The binder covered a patch of strands and adjoining loops on the DUF4313 domain-containing protein from Anaerobutyricum hallii. Nothing was tested at the bench: all structures and effects on binding were computed.

Target sequence: MNNKFTYTFLGNQYVLEIYKTSYINNGNLAISAVISETQESFDILTVNVDDLPYGMACLDTNNLPGIYEALMEAGLIYETGFTMKSGFNTYPVALFNVDELPELEVQN

The starting binder was a nanobody (VHH) of 114 residues: QVQLVESGGGLVQVGGSLRLSCVVSGSVSSGYTTGWYRQAPGKRREMVADIQSNGDEIYAGSVKGRFTISRDNAKKTSYLQMNNVKPEDTGVYYCRLRDGGSYWGQGTQVTVSS

In silico complex, binder last:
């Protein structure tokens, strides 16, 4: 079990590590990615649209083309069949196995 | 084309406060997201805070409770309020915008001195 997946963005291939955190506004699941080799922050993979059961999150497929498919291929998400709309964008809702994801580090 | 200009960096004493601004110029959708990232010398750029168009916020654990991100959509400006700064907060702070792509400012230096 791991939190790593391969993702190609703008012609560059990354090995990314995902970490869980929460949106302050409603406690929804948020997923942050770092580049595995450098630990440099890559992006926030989720979008907060409206309340979801914990473990579910909208994926930012508008800014991150192919991110849903990359996470599916890595076995990091499960299909829910749901989408959510915000503005002109429609976001797929995915289910994460949150018990197997590390927390984004909280500093003292 | 979209451009981002950061300002407000400078020298600040440990425990002090500083406010960074990022002005967006060019055409953006109503759904754009902005964030702040930082890079210390010899280190990789890390996420500090992010704010969606609807105002929802995320923070890195190292700054949660000390930094506050905000945005003024009418002025196309985002802000990072840095309170109770620590030496570890020293670095170049970059504004980032996401709107179907990713755009970066040129950065503003923050130096925390004792």
């Amino acid at each position: 079990m791991n939190n790593k997946f391969t993702y190609t963005f703008l012609g560059n291939q990354y090995v990314l590590e995902i970490y869980k955190t929460s949106y302050i506004n409603n406690g929804n699941l948020a997923i942050s990615a770092v580049i595995s080799e450098t630990q440099e922050s890559f992006d926030i993979l989720t979008v907060n649209v409206d309340d979801l059961p914990y473990g579910m999150a909208c994926l930012d497929t508008n800014n991150l083309p192919g991110i849903y498919e990359a996470l599916m291929e890595a076995g990091l998400i499960y299909e829910t069949g749901f989408t959510m709309k915000s503005g002109f964008n429609t976001y797929p809702v995915a289910l994460f196995n949150v018990d197997e994801l590390p927390e984004l580090e909280v500093q003292n | 084309q979209v451009q981002l200009v950061e300002s407000g960096g400078g020298l600040v004493q440990v425990g002090g406060s500083l406010r960074l601004s990022c002005v967006v110029s060019g055409s953006v959708s109503s759904g754009y997201t902005t964030g702040w990232y930082r890079q210390a010398p010899g280190k990789r750029r890390e996420m500090v805070a992010d704010i969606q168009s609807n105002g929802d916020e995320i923070y890195a654990g190292s700054v949660k409770g000390r930094f506050t991100i905000s945005r003024d959509n009418a002025k196309k400006t985002s802000y990072l309020q840095m309170n109770n700064v620590k030496p570890e907060d020293t670095g170049v702070y970059y504004c980032r915008l996401r709107d179907g792509g990713s755009y970066w400012g040129q950065g503003t230096q923050v130096t925390v001195s004792s």

Residues are numbered sequentially along each chain, without an antibody scheme. Each step made one or more swaps in the best design so far, which at first was the starting nanobody.

Step 1 combined D56N in CDR2 with R98K and D99Y in CDR3. The starting nanobody could not be placed reliably on the target, so the old residues had no known partners. The variant's predicted engagement with the target faded. It could not be placed either, leaving no contacts to explain the decline.

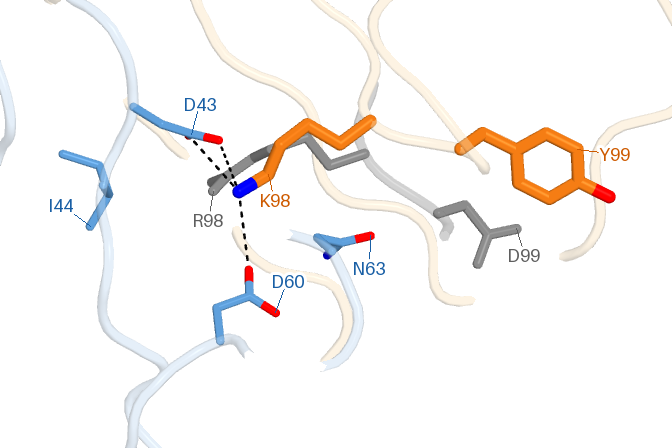
R98K and D99Y, with old side chains in gray, new ones in orange, and target Asp43, Ile44, Asp60 and Asn63 in blue. Throughout, dashed lines are the polar contacts of just the one model drawn; a bond that most other predictions lack is treated as absent in the text.

Step 2 made G55K and D56I in CDR2 and D99F in CDR3, again at residues with unknown contacts. Modelled engagement of the target waned. Trading two aspartates for hydrophobic side chains and adding a lysine produced no settled pose, and the cause remained unclear.

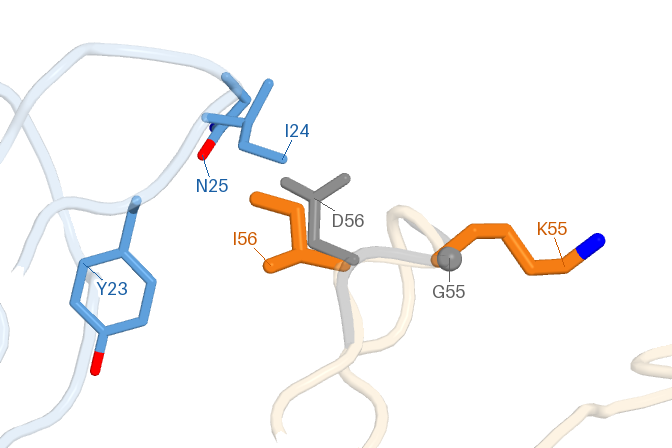
D56I and G55K near target Tyr23, Ile24 and Asn25, with the old binder overlaid on the new pose.

Step 3 introduced E57P and Y59R in CDR2, where neither old residue had an assignable partner. The pair was predicted to leave the complex about as stable as before. Proline restricts the backbone and arginine adds positive charge, but the pose stayed uncertain and the swaps were not kept.

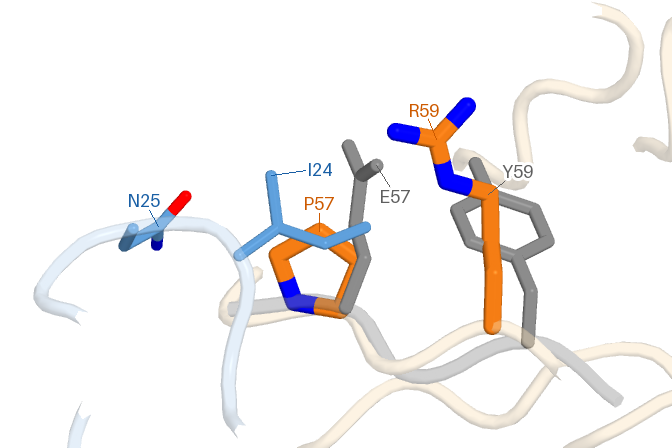
E57P and Y59R beside target Ile24 and Asn25.

Step 4 paired E57D with R98S, shortening an acid in CDR2 and removing a positive charge from CDR3, both at sites of undefined contact. The prediction was reduced binding. No dependable interface emerged to show why.

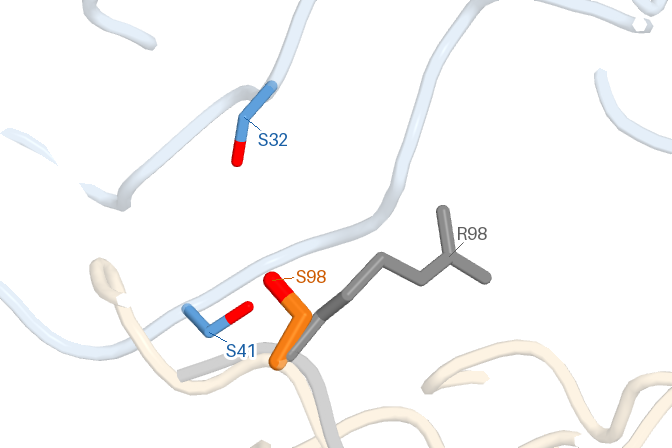
R98S with target Ser32 and Ser41, the old binder overlaid on the new pose.

Step 5, R96S and R98T, replaced both CDR3 arginines, whose partners were also unknown. The pair was computed to be affinity-reducing. This variant had no clear pose, though losing positive charge may have been unhelpful against an acidic target. The starting nanobody remained the best design so far.

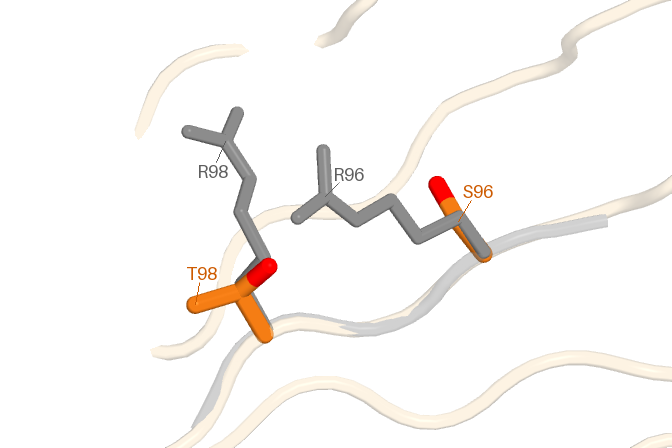
R98T and R96S, with the old binder overlaid on the new pose and no target residue near enough to draw.

Step 6 made D56S alone, replacing a CDR2 aspartate with no established contacts. The variant was predicted to be a far better binder. A defined pose appeared, with binder Ser56 resting against target Tyr23 and Asn48 and hydrogen-bonding to the latter. A small, neutral hydroxyl probably suited this spot better than a carboxylate, which is costly to shield from water. D56S was carried forward.

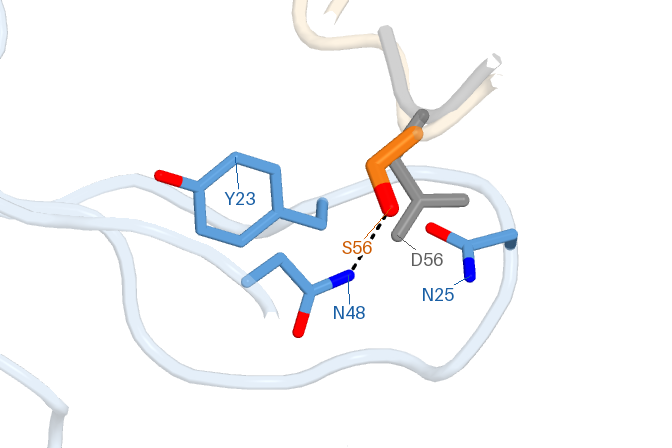
D56S among target Tyr23, Asn25 and Asn48.

Step 7 combined E57I in CDR2 with S102T in CDR3. Binder Glu57 had shared a main-chain hydrogen bond with target Ile24, while binder Ser102 had no lasting contact. Predicted engagement with the target faded sharply, and the pair was dropped. The pose became uncertain, which the old contacts did not explain, since isoleucine can make the same backbone bond.

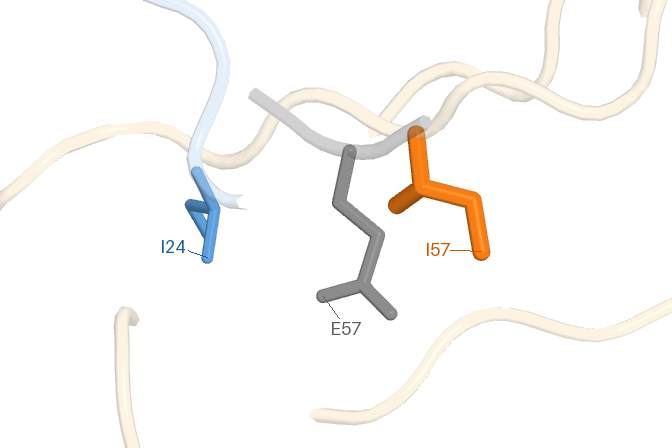
E57I next to target Ile24.

Step 8 made Q52M and R98Y. In CDR2, Gln52 had lain against target Val47 and Asn48 and hydrogen-bonded to the latter's backbone. In CDR3, Arg98 had leaned on target Asp43, formed salt bridges with it and target Asp60, and bonded to the backbone of target Ile44. Computed engagement waned greatly, and no reliable pose remained. Methionine lacks the amide and tyrosine the charge behind those polar contacts, so either swap could have been responsible.

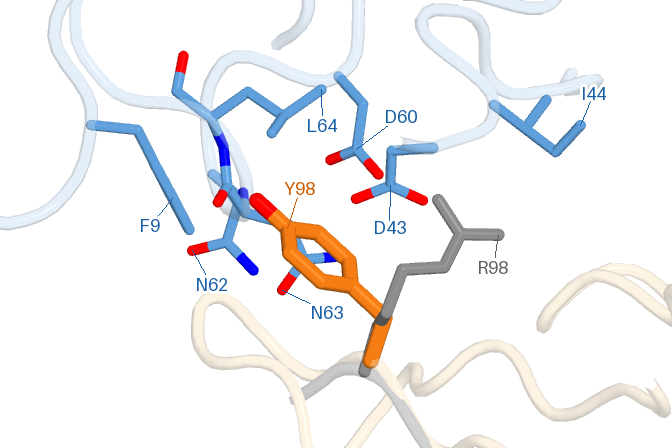
R98Y overlaid on the earlier design's pose, with target residues including Asp43, Ile44, Asp60 and Asn63.

Step 9 brought G31S and T33D into CDR1 and D99S into CDR3. Binder Gly31 and Thr33 had made no consistent contact, and binder Asp99 had only grazed target Asn63. The set was predicted to stabilize the complex, and all three swaps were kept.

Binder Ser31 still had no regular partner, Ser99 still just brushed target Asn63, and binder Asp33 sat near the like charge of target Asp60, normally a drawback. Elsewhere, the backbones of binder Gly55 and Glu57 gained hydrogen bonds to target Asn25. Binder Arg44 moved its hydrogen bond from the backbone of target Gln39 to that of Thr38, and binder Arg98 lost its bond to target Ile44. A subtle reseating may have helped, but no single swap could be credited.

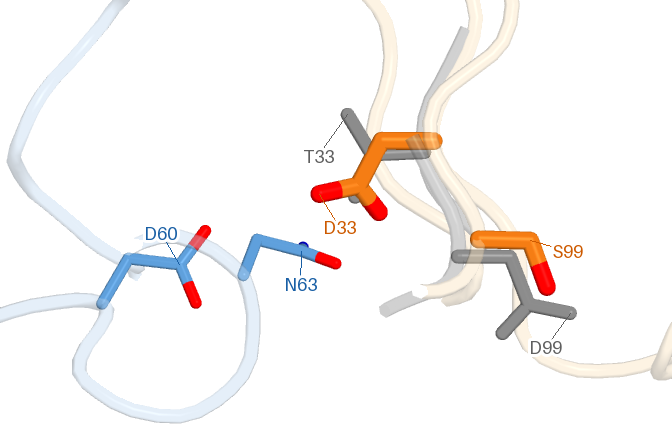
T33D and D99S with target Asp60 and Asn63.

Step 10 made R98K alone. Binder Arg98 had been lying against target Asp43 and forming salt bridges with target Asp43 and Asp60. The prediction was greatly reduced binding, so arginine stayed. Lysine kept those same contacts, while binder Arg44 lost its bond to target Thr38. The contacts hardly explained so large a drop; perhaps arginine's broad guanidinium group spanned the acids better than lysine's compact amine.

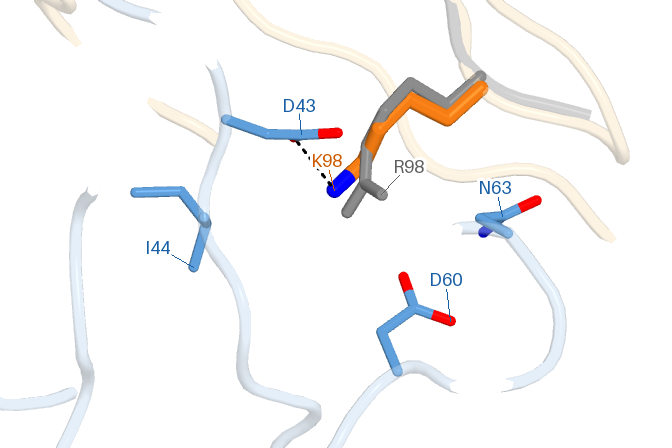
R98K with target Asp43, Ile44, Asp60 and Asn63.

Step 11 altered CDR2 with G55E, S56T and I58L. Binder Gly55 had bonded through its backbone to target Asn25, binder Ser56 had touched and bonded to target Asn48, and binder Ile58 had nestled among target Tyr23, Ala30 and Ile44. The set was modelled as strongly affinity-reducing, with no trustworthy pose. Lost glycine flexibility, an extra methyl group at position 56 or different branching at 58 could each have disturbed a close fit.

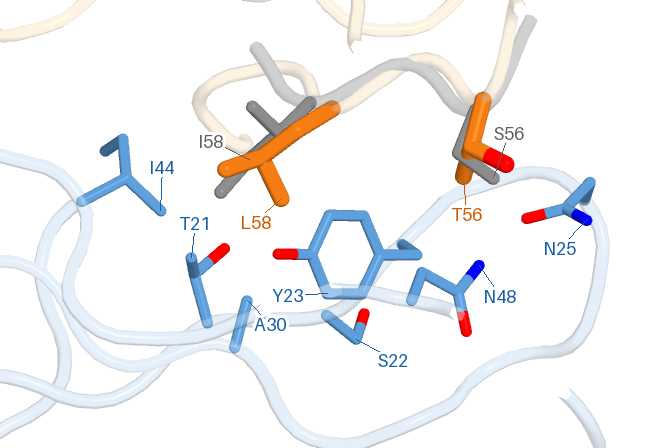
I58L and S56T with target residues including Tyr23, Ala30, Ile44 and Asn48.

Step 12 combined N54S, S56Y and R96Y. In CDR2, Asn54 had hydrogen-bonded to the backbone of target Asn48, the residue that binder Ser56 also held. In CDR3, Arg96 had bonded to the backbone of target Phe42 and formed a salt bridge with target Asp43. The variant was expected to be a far worse binder and could not be positioned with confidence. Shorter reach at 54, crowding at 56 and lost charge at 96 were all plausible causes.

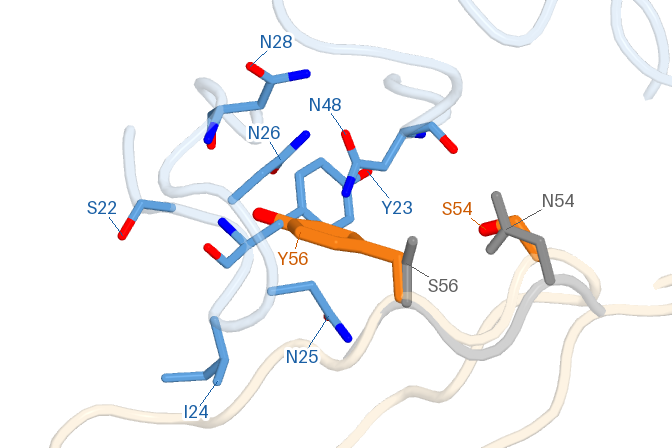
S56Y and N54S overlaid on the earlier design's pose, with target residues including Tyr23, Asn25 and Asn48.

Step 13 paired D33I with R98Y. Binder Asp33 had been close to target Asp60, and binder Arg98 had bridged that acid and target Asp43. Predicted engagement faded steeply, and the interface was no longer defined. Any relief from repulsion at position 33 was probably outweighed by losing the arginine's salt bridges, although the swaps were not separated.

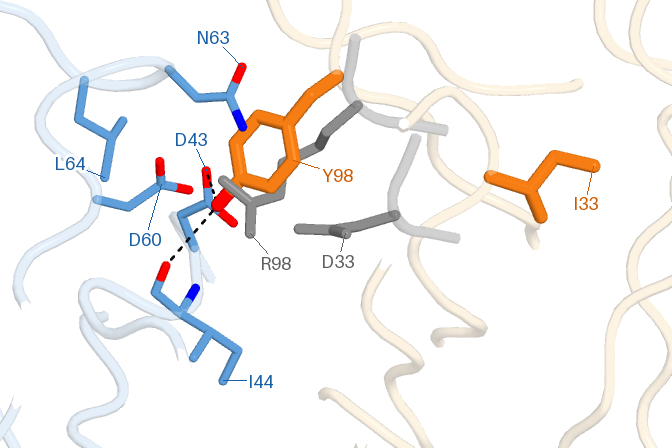
R98Y and D33I with target Asp43, Ile44, Asp60, Asn63 and Leu64.

Step 14 applied E57I and S102T to the best design so far, still that of step 9. The backbone of binder Glu57 had bonded to target Ile24 and Asn25, and binder Ser102 had no stable partner. Modelled engagement intensified, and both swaps were carried forward.

Binder Ile57 kept the backbone bonds and also packed against target Ile24, while binder Thr102 found no lasting contact. Binder Arg44 lost its bond to target Thr38, suggesting that this bond was dispensable. The same pair had fared far worse in step 7, so any benefit from the hydrophobic contact seemed to depend on the swaps of step 9, perhaps through how they seated CDR2.

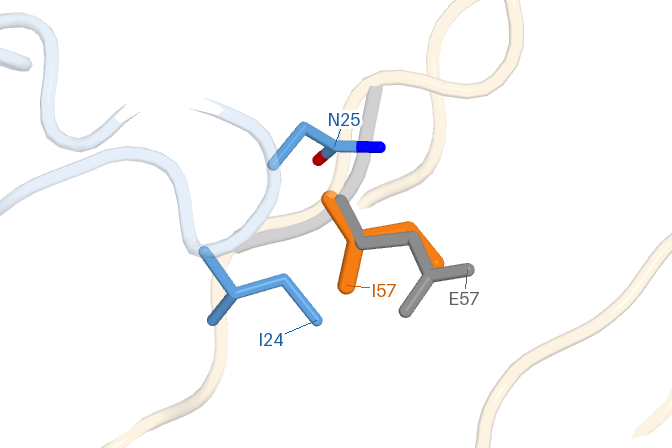
E57I alongside target Ile24 and Asn25.

Step 15 made R98I alone. Binder Arg98 had rested on target Asp43 and Asn63 while pairing with the charges of target Asp43 and Asp60. The swap was predicted to destabilize the complex severely, and no clear pose survived. A short hydrophobic side chain probably left those acids without a suitable partner.

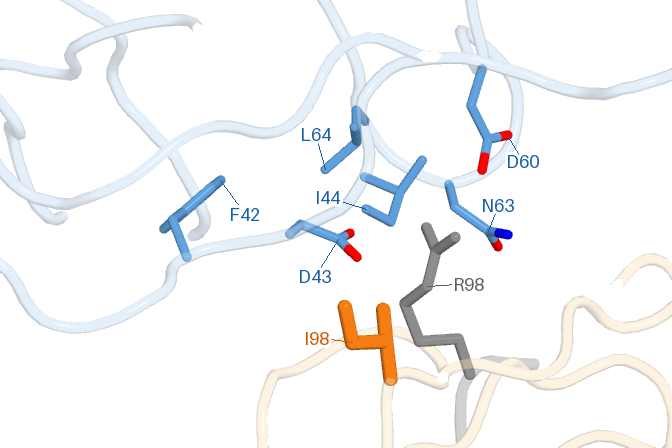
R98I with target residues including Phe42, Asp43, Asp60 and Asn63.

Step 16 combined N54H, S56P and R98S. Binder Asn54 and Ser56 had hydrogen-bonded to target Asn48, the serine also touching target Tyr23, and binder Arg98 had engaged target Asp43, Asp60 and Asn63. The prediction was much weaker binding, with the placement unresolved. Proline has no hydroxyl and serine cannot form salt bridges, but each swap's share of the loss was unknown.

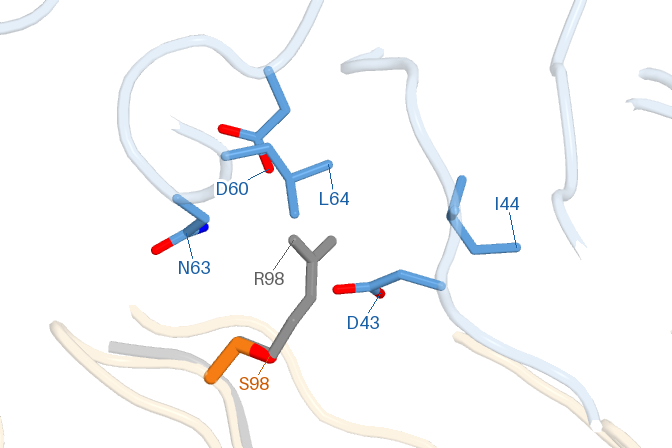
R98S overlaid on the earlier design's pose, with target Asp43, Ile44, Asp60, Asn63 and Leu64.

Step 17 made N54Q, lengthening the CDR2 side chain that had bonded to the backbone of target Asn48. It was computed to be strongly affinity-reducing, and no new contacts could be assigned. Glutamine carries the same amide one methylene farther out, so the site probably depended on reach as well as polarity.

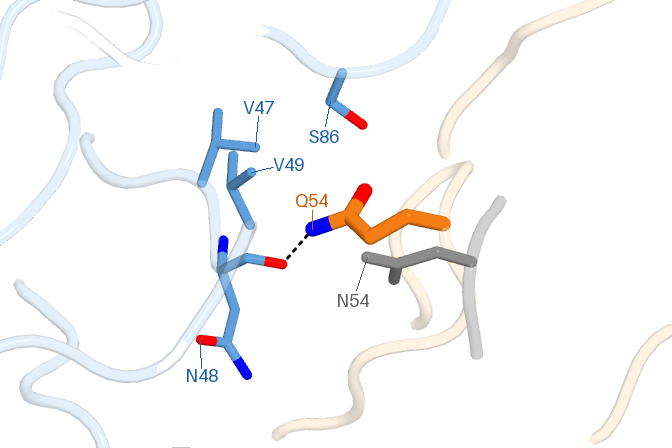
N54Q with target Val47, Asn48, Val49 and Ser86.

Step 18 made Q52F and I58L in CDR2. Binder Gln52 had lain against target Val47 and Asn48 and hydrogen-bonded to target Tyr23 and the Asn48 backbone. Binder Ile58 had fitted against target Tyr23, Ala30 and Ile44. The variant was predicted to be a far worse binder and lacked a settled pose. Phenylalanine cannot make glutamine's hydrogen bonds, and leucine may have fitted less snugly, though neither was tried alone.

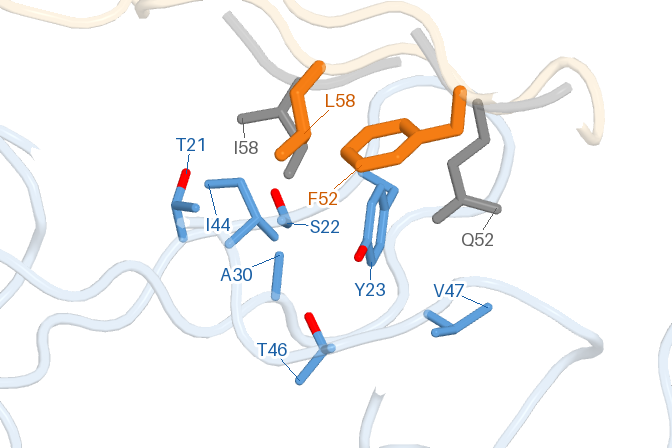
I58L and Q52F with target residues including Tyr23, Ala30, Ile44 and Val47.

The best design overall came from step 14 and carried G31S, T33D, D56S, E57I, D99S and S102T. It was predicted to bind far better than the start, with moderate confidence in the modelled interface.

Final sequence: QVQLVESGGGLVQVGGSLRLSCVVSGSVSSSYDTGWYRQAPGKRREMVADIQSNGSIIYAGSVKGRFTISRDNAKKTSYLQMNNVKPEDTGVYYCRLRSGGTYWGQGTQVTVSS

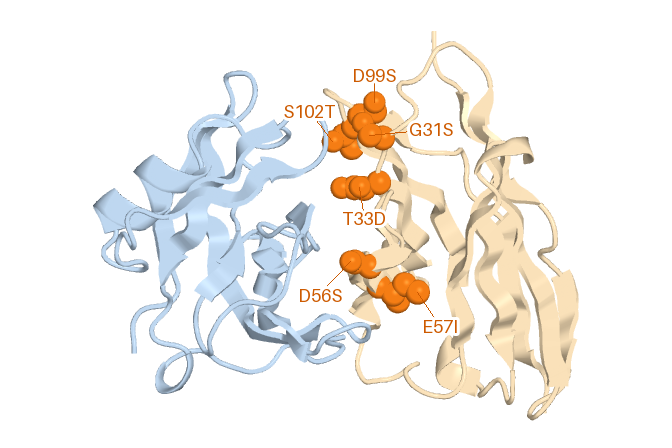
The whole final complex, with the target in pale blue, the binder in pale orange and side chains that differ from the start as orange spheres.

Against this target, the predictions favored a closely fitted CDR2 and a positively charged CDR3. In CDR2, that meant a small, neutral serine at 56, the only gain traced to a single swap, with Gln52 and Asn54 offering amides to the backbone of target Asn48. Binder Ile58 covered the hydrophobic patch of target Tyr23, Ala30 and Ile44. Binder Ile57 and Tyr59 lay against target Ile24, although Ile57, paired with Thr102, was favored only after G31S, T33D and D99S. In CDR3, Arg96 and Arg98 met target Asp43, and Arg98 also reached target Asp60. Framework residues Tyr37, Arg44, Arg45 and Met47 extended the interface along target Gln39 to Ser41, but were never varied.

The predictions most clearly disfavored replacing binder Arg98, even with lysine, and lengthening Asn54 to glutamine. They also weighed against larger or more rigid residues at binder position 56, hydrophobic ones at 52, leucine at 58 and loss of the charge at 96, though that evidence came only from combined swaps.